Biochemist: The target is ribonuclease H, and this largely helical site mixes lysines, arginine and carboxylates with exposed hydrophobic side chains. How does an antibody Fv cover the greasy patches while accommodating charges of both signs?

The target sequence is: MKKVSIYTDGACSGNPGDGGWGAILIYGNHEKEVSGFEKDTTNNRMELVAAINALKMLKEPCEVDLYSDSAYLVNGFLQNWVEKWKKNGWKTSNKEEVKNMELWQELDRLSNIHKIRWIKVKGHSDNEYNNRCDKLATDEIKKNSKK

The starting Fv is: VH: EVQLQQSGAELVKPGASVKLSCTASGFTFTYSDIHWVKQRPEQGLEWIGRIIIRNGDTKYDPKFQGKATITADTSSNTAYLQLSSLTSEDTAVYYCARMSDFDYWGQGTTLTVSS VL: DIVLTQSQKFMSTSVGDRVSVTCKASQNVNFFLAWYQQKPGQSPKALIYSVSIRHSGVPDRFTGSGSGTDFTLTISNVQSEDLAEYFCQQFNIDLYTFGGGTKLEIK

Predicted complex (target, then binder):
């Protein structure tokens, strides 16, 4: 399996509001940046979308170190939220549908194609790649807002 | 080389069931998902559903819920599509394809449902 | 369901021409749009994935473009072997769907 490092970040100008996402995929000496924009979204949604879109760029099954500053995204796997939701029919403790259920289901699918390690990083730190993903996301908002 | 080899043409009567097969080679089957697609000349291509091979999880288009059952056998690298309670509307060519971007397709299996 | 609309069901062109096949999604599909070629009597063949990335062995004259909801497959320097039906497909988050197809005829 190829080993790939992926950095992702999401941003939103409100909650809800205009959102952006960014990712950097690293394989050996090669880097690829991808980013996008979404109207009427949330920060948590953009964090999930960033990871999904980055993982879907992979052409074959990979061993992936995925770095994110989103506790929401990372805890879905490190705290076994997704596993618990699959067992209970995707319901919260209040018997309401899990927010962003369709995005979590896609992340579960991707985690069964690739071997993913979910790695929490500090936001707004000295991590150059995380900072670059933040800029990709916020630049998408600037470029596409009020169009 | 990646290949998806599908089973041969079927001629079946209304009300019967049929099981179509798709045998994979040239890639690691357990690190994939397999999709099934129906094609009729006037209806185009319709996604039926897919199976995640590693854990057996399936997802179906609501139009095929109850009609189609997708399974897999990792020991033979084969995915299956079972269609039940066949009607003339099930007459079609059925394809398997791998991964969400359908980068490789099987050759298709023609199913004819006729009295 | 995300509906993909290929507004032109039939297109006619000549060898050497440039033709564009369009696909409009009812919702944002991000980068998760693919194009397939189906020649008469054959199974579909992957041309383009992730909007603009050519599959191995696909000639450079096939290019994909677009974003969000509006996508285009462009065939430059059309050849007689490009006689086929062309489908777009979205593989975004939920249920996958196909465009209705565009049959390209070569005069």
């Amino acid at each position: 399996m190829k080993k790939v490092s992926i950095y992702t970040d999401g941003a939103c100008s409100g909650n809800p509001g205009d959102g952006g996402w960014g990712a950097i995929l690293i394989y050996g000496n090669h880097e690829k940046e991808v980013s996008g924009f979404e109207k009427d979204t949330t920060n948590n949604r953009m964090e999930l979308v960033a990871a999904i879109n980055a993982l879907k760029m992979l052409k074959e099954p990979c061993e992936v170190d995925l770095y994110s500053d989103s506790a929401y995204l990372v805890n879905g796997f490190l705290q076994n939220w997704v596993e618990k939701w699959k067992k209970n029919g995707w319901k919260t403790s209040n018997k309401e549908e899990v927010k962003n259920m369709e995005l979590w289901q896609e992340l579960d699918r991707l985690s069964n194609i690739h071997k993913i390690r979910w790695i929490k990083v500090k936001g707004h730190s000295d991590n150059e790649y995380n900072n670059r993903c933040d800029k990709l996301a916020t630049d998408e908002i600037k470029k596409n807002s009020k169009k | 080389e990646v290949q998806l080899q599908q089973s041969g043409a079927e001629l079946v009567k209304p009300g019967a069931s049929v099981k179509l097969s798709c045998t994979a080679s040239g890639f690691t089957f357990t690190y994939s998902d397999i999709h099934w697609v129906k094609q009729r000349p006037e209806q185009g291509l319709e996604w039926i559903g897919r199976i995640i091979i590693r854990n057996g999880d399936t997802k179906y288009d609501p139009k095929f819920q109850g009609k189609a059952t997708i399974t897999a056998d990792t020991s033979s690298n084969t995915a299956y599509l079972q269609l039940s309670s066949l009607t003339s509307e099930d007459t079609a060519v059925y394809y398997c394809a791998r991964m969400s971007d359908f980068d490789y397709w099987g050759q298709g299996t023609t199913l004819t449902v006729s009295s | 369901d995300i509906v993909l609309t290929q507004s032109q069901k039939f297109m006619s062109t000549s060898v050497g021409d440039r033709v564009s096949v369009t696909c409009k999604a009812s919702q944002n599909v991000n980068f998760f749009l693919a194009w397939y070629q189906q020649k008469p009597g054959q199974s579909p063949k992957a041309l383009i994935y992730s909007v603009s990335i050519r599959h191995s062995g696909v000639p450079d004259r096939f290019t994909g473009s677009g974003s969000g909801t509006d996508f285009t497959l462009t065939i430059s320097n059309v050849q007689s072997e490009d006689l086929a039906e062309y489908f777009c497909q979205q593989f975004n988050i939920d249920l996958y769907t196909f465009g209705g197809g565009t049959k390209l005829e070569i005069k």

Structural biologist: We can ask that of each substitution, though all structures and binding effects here are computed, not measured. Numbering runs sequentially along each chain. Antibody residues carry VH or VL, and the others belong to the target.

Biochemist: The first step is VH Thr30→Ser + VH Tyr31→His, in CDR-H1. What happens?

Structural biologist: It is predicted to weaken binding. VH Tyr31 lies against Met1 and Pro61, whereas histidine keeps only Pro61. VH position 30 grazes Asn112 either way. The lost packing may be the cost, but the substitutions aren't separated. The start remains the running best.

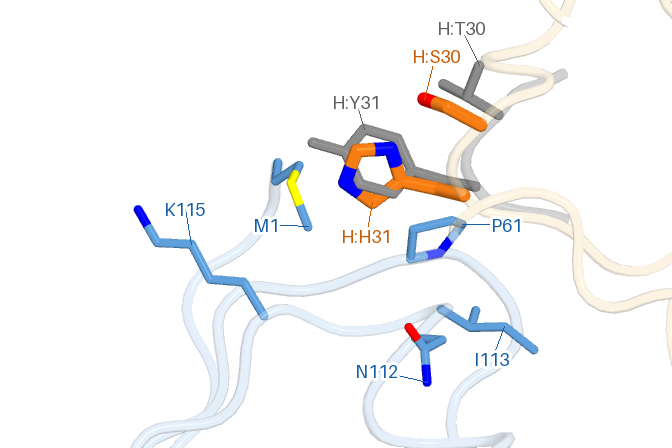
VH Thr30→Ser + VH Tyr31→His near Met1, Pro61 and Asn112, with old side chains gray, new ones orange and target residues blue. Here and below, any dashes link polar atoms that lie close in one sampled model; the discussion ignores those that don't recur across predictions.

Biochemist: And VH Arg54→Ile + VL Ile93→Thr?

Structural biologist: That comes out far behind in the prediction, with no reliable pose from which to read new contacts. In the start, VH Arg54 of CDR-H2 rests on Asn112, and VL Ile93 of CDR-L3 nestles among Ile52, Glu102, Leu103 and Glu106. A smaller, more polar threonine plausibly fills that patch poorly.

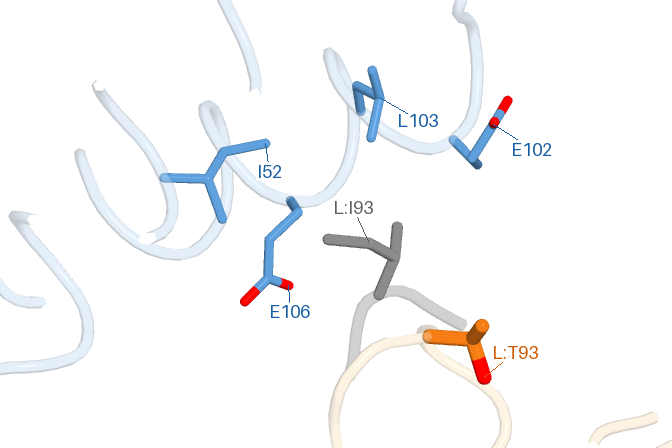
VL Ile93→Thr, overlaid on the earlier pose, with Ile52, Glu102, Leu103 and Glu106.

Biochemist: What about VH Tyr31→Leu + VH Arg54→Lys?

Structural biologist: The pair is predicted to destabilize the complex severely, and the docking is uncertain. Leucine replaces the ring against Met1 and Pro61. Lysine keeps the charge beside Asn112 but lacks arginine's flat guanidinium group. Either change could be responsible.

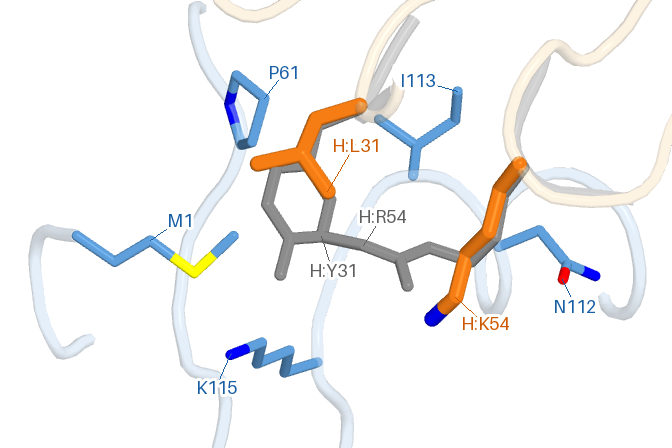
VH Tyr31→Leu + VH Arg54→Lys, overlaid on the earlier pose, near Met1, Pro61 and Asn112.

Biochemist: How does VH Asn55→Lys + VL Ile93→Ser fare?

Structural biologist: It is predicted to be strongly deleterious, again without a dependable pose. VH Asn55 sits at the fringe of Lys86, Asp108 and Asn112, where lysine would add length and charge. Serine strips most of the hydrocarbon from VL position 93. Both polar replacements there accompany large losses, suggesting a hydrophobic requirement, although neither comes alone.

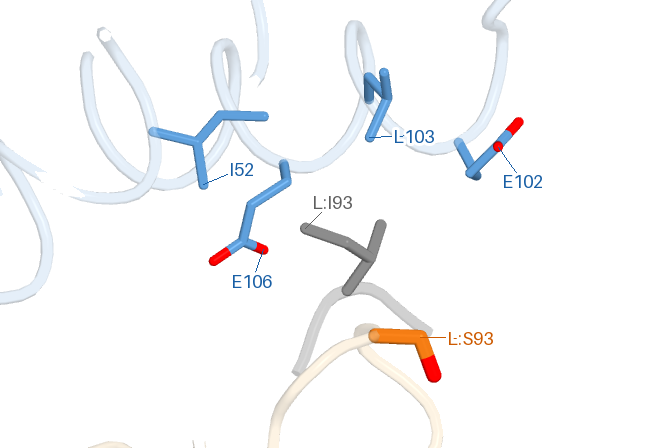
VL Ile93→Ser, overlaid on the earlier pose, among Ile52, Glu102, Leu103 and Glu106.

Biochemist: Next is VL Phe32→Ile + VL Tyr96→Thr.

Structural biologist: Binding is predicted to weaken greatly, and no placement is convincing. VL Phe32 of CDR-L1 packs against Asn53 and Lys56, while VL Tyr96 only brushes Arg109. An aromatic face suits a lysine side chain, so I suspect the loss of phenylalanine. We still have the start as the running best.

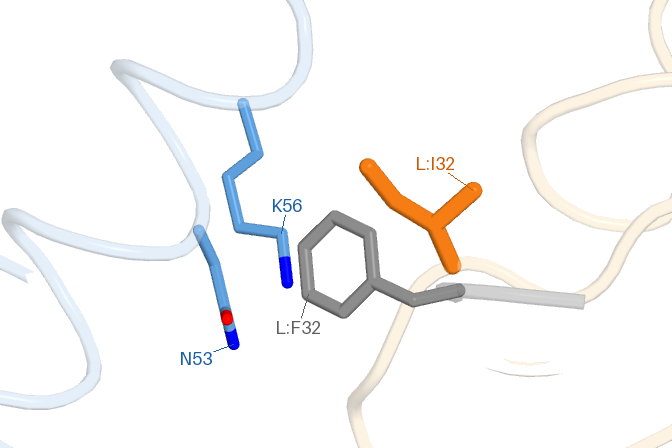
VL Phe32→Ile, overlaid on the earlier pose, beside Asn53 and Lys56.

Biochemist: What does VH Tyr31→Pro + VH Ser100→Asp do?

Structural biologist: It is predicted to strengthen binding and becomes the running best. In CDR-H3, serine hardly reaches Arg109, but aspartate packs against it and forms salt bridges with both Lys56 and Arg109. That apparently outweighs having the like-charged Glu106 nearby. Proline gives up Met1, keeps Pro61 and adds Ile113, so tyrosine is not essential there. The salt bridges are an appealing explanation, but proline may share the credit.

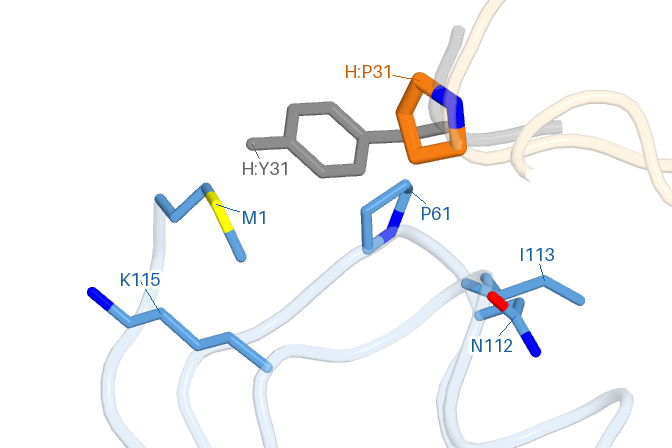
VH Tyr31→Pro, with Met1, Pro61 and Ile113.

Biochemist: From there, VH Ser32→Asp + VL Tyr96→Asp?

Structural biologist: These are predicted to be highly deleterious, leaving the pose unresolved. VH Ser32 skims Ile113, a poor partner for a carboxylate. VL Tyr96 lightly touches Glu106 as well as Arg109, so aspartate there could meet repulsion. An acid seems to need precise placement on this surface.

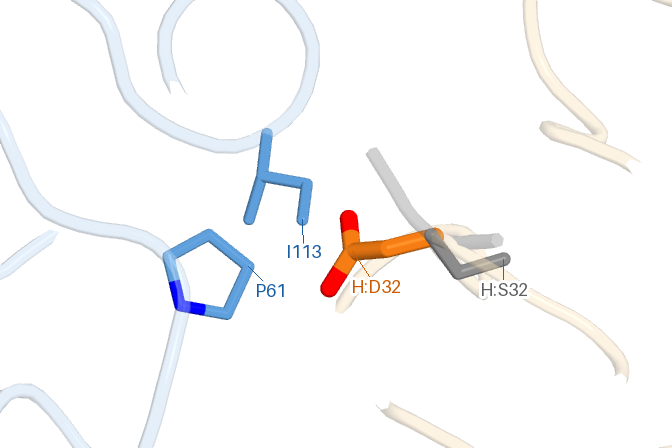
VH Ser32→Asp, near Pro61 and Ile113.

Biochemist: And VL Ser52→Lys + VL Phe91→Asp?

Structural biologist: The prediction puts it far behind, with no trustworthy pose. VL Ser52 has no consistent target contact. VL Phe91 hydrogen-bonds to Lys56 through its backbone. Aspartate could in principle keep that bond, but the ring may be what holds CDR-L3 in position.

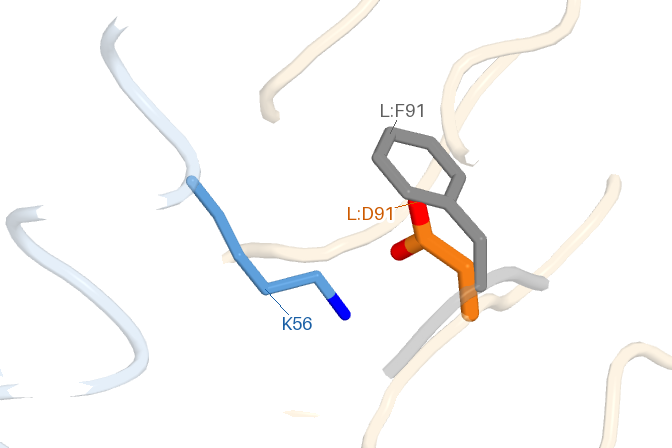
VL Phe91→Asp, beside Lys56.

Biochemist: How about VH Ile52→Val + VL Phe31→Leu?

Structural biologist: This step comes out ahead in the prediction, and both substitutions carry forward. VL Phe31, which meets Trp21 in the start, only grazes Ser35 by this stage. Leucine packs against Met57, a good match of flexible nonpolar side chains. Valine keeps Arg109 but releases Asn112, and the hydrogen bond from VH Lys59 to Gln105 disappears. The Met57 contact may repay those losses.

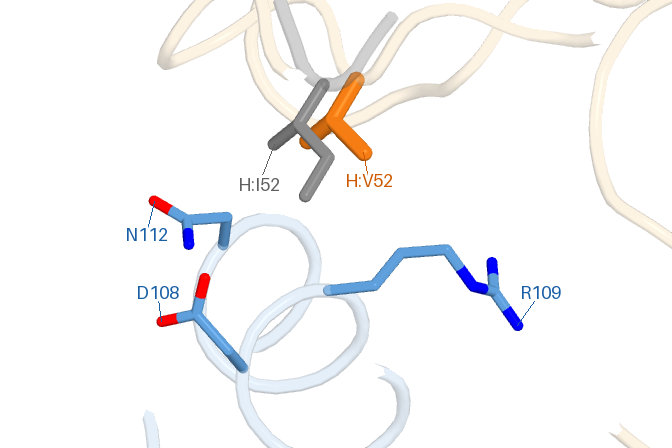
VH Ile52→Val, with Asp108, Arg109 and Asn112.

Biochemist: Then VH Asn55→Phe + VL Ser50→Thr?

Structural biologist: Together they are predicted to destabilize the complex sharply, and the binding mode is uncertain. Phenylalanine brings a bulky ring to the polar rim of Lys86, Asp108 and Asn112. Threonine adds a methyl where VL Ser50 just reaches Met57. Crowding is conceivable at either spot.

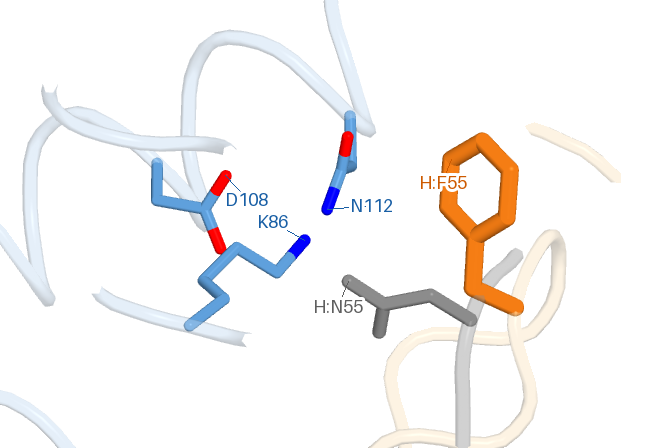
VH Asn55→Phe, near Lys86, Asp108 and Asn112.

Biochemist: What comes of VL Tyr49→Trp + VL Phe91→Tyr?

Structural biologist: The pair is predicted to be beneficial and joins the running best. At framework position VL 49, tyrosine lies against the target's Lys59, and the broader tryptophan covers Met57 too. VL Tyr91 retains the backbone hydrogen bond and also packs against Lys56. Elsewhere, VL Ser50 settles against Met57 and VL Ile93 against Glu106. Larger aromatics seem to suit these long side chains, though neither is assessed alone.

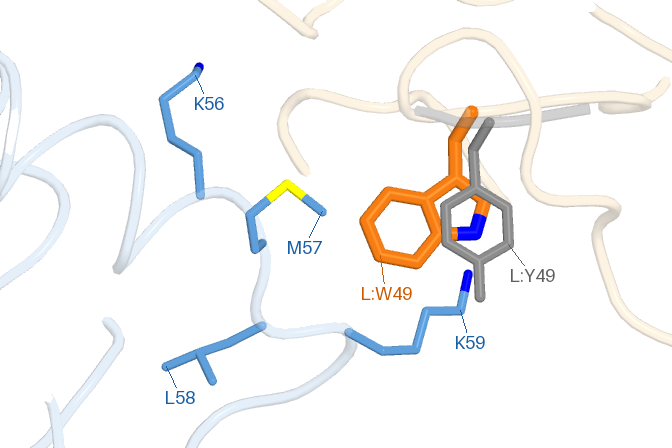
VL Tyr49→Trp, with Lys56, Met57 and Lys59.

Biochemist: And VH Asn55→Ser + VH Asp57→Glu?

Structural biologist: It is predicted to be neutral, so the running best stands. Serine keeps only a glancing contact with Asn112. Glutamate, like aspartate, leaves a negative charge near Asp108, so the potential repulsion persists.

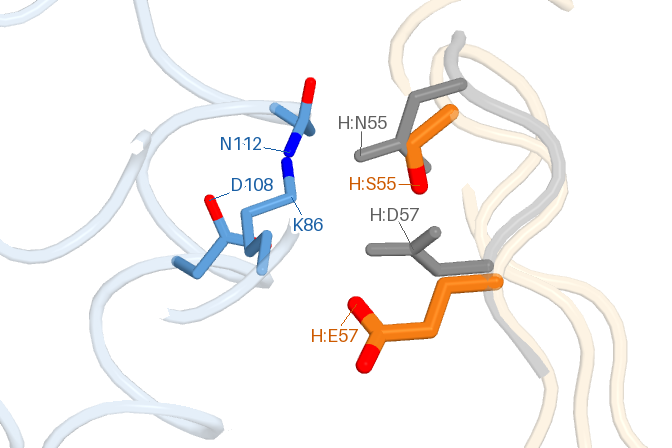
VH Asn55→Ser + VH Asp57→Glu, near Lys86, Asp108 and Asn112.

Biochemist: What about VL Leu31→Met + VL Tyr96→Ala?

Structural biologist: Predicted binding is essentially unchanged, and neither is kept. Methionine adds Trp21 to leucine's contacts with Val34 and Met57. Alanine loses tyrosine's light contact with Lys56 and Arg109. VL Asn92 gains a backbone hydrogen bond to Lys56, while VL Ile93 slips off Glu106. Gains and losses may cancel. The ring at VL 96 looks dispensable here, so the earlier losses may reflect polar replacements or their partner substitutions.

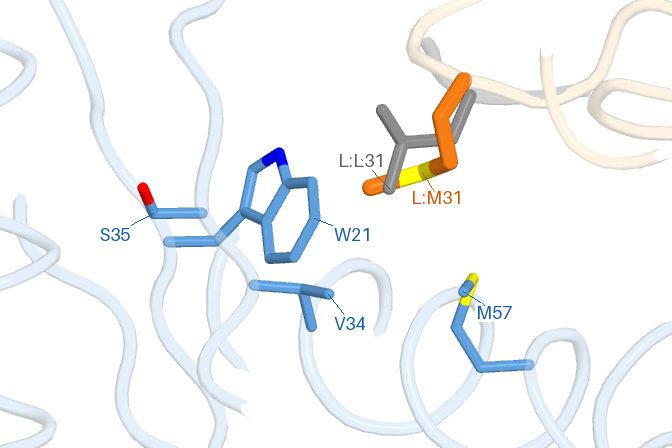
VL Leu31→Met, with Trp21, Val34 and Met57.

Biochemist: And VH Asn55→Ile + VH Asp100→Trp?

Structural biologist: That is predicted to weaken binding greatly, despite many new contacts. Tryptophan hydrogen-bonds to the Lys56 backbone and packs against Lys56, Leu110, Ile113 and His114. Isoleucine rests on Asn112, and VL Tyr96 hydrogen-bonds to Arg109. VH Asp57 also leaves Asp108. However, the VH Asp100 salt bridges vanish, and VL Leu31 trades Met57 for Trp21. I infer that packing cannot replace that charge pairing, though isoleucine may also hurt.

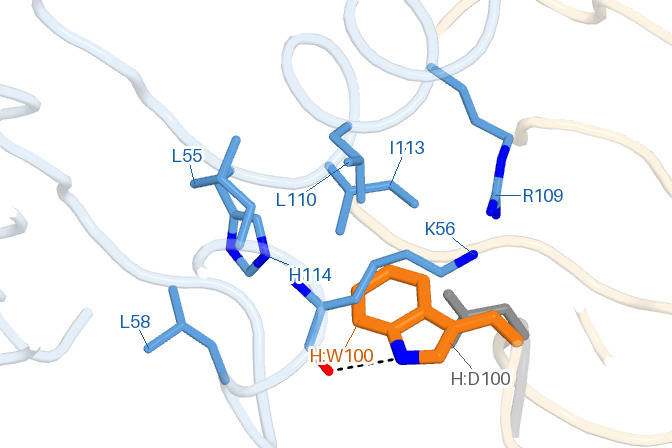
VH Asp100→Trp, with Lys56, Arg109, Leu110, Ile113 and His114.

Biochemist: Which design is best overall?

Structural biologist: The one with VH Tyr31→Pro + VH Ile52→Val + VH Ser100→Asp + VL Phe31→Leu + VL Tyr49→Trp + VL Phe91→Tyr. It comes out far ahead of the start in the prediction, with a confidently modelled interface.

Its sequence is: VH: EVQLQQSGAELVKPGASVKLSCTASGFTFTPSDIHWVKQRPEQGLEWIGRIVIRNGDTKYDPKFQGKATITADTSSNTAYLQLSSLTSEDTAVYYCARMDDFDYWGQGTTLTVSS VL: DIVLTQSQKFMSTSVGDRVSVTCKASQNVNLFLAWYQQKPGQSPKALIWSVSIRHSGVPDRFTGSGSGTDFTLTISNVQSEDLAEYFCQQYNIDLYTFGGGTKLEIK

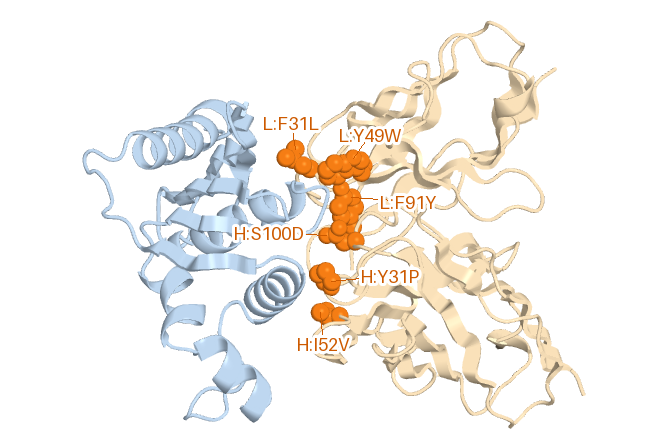
The final complex, with the target pale blue, the Fv pale orange and side chains that differ from the start as orange spheres.

Biochemist: So what does this target want from a binder?

Structural biologist: The predictions favor carboxylates aimed at its basic residues: VH Asp100 between Lys56 and Arg109, VH Asp33 at Arg109, and VH Asp101 and VH Asp103 at the target's Lys59. They favor aromatics at VL 32 and VL 91 around Lys56, and at VL 49 over Met57 and Lys59.

Nonpolar side chains complete the cover: leucine or methionine at VL 31 on Val34 and Met57, VL Ile93 on Ile52 and Leu103, and VH Pro31 and VH Met99 on Ile113. VH Arg54, which hydrogen-bonds to the Asn112 backbone, looks worth keeping, as does a small polar residue at VH 55.

They disfavor polar residues at VL 93, aspartate at VH 32, VL 91 or VL 96, and bulk at VH 55 or VH 100. Since every substitution comes paired, these preferences remain inferences.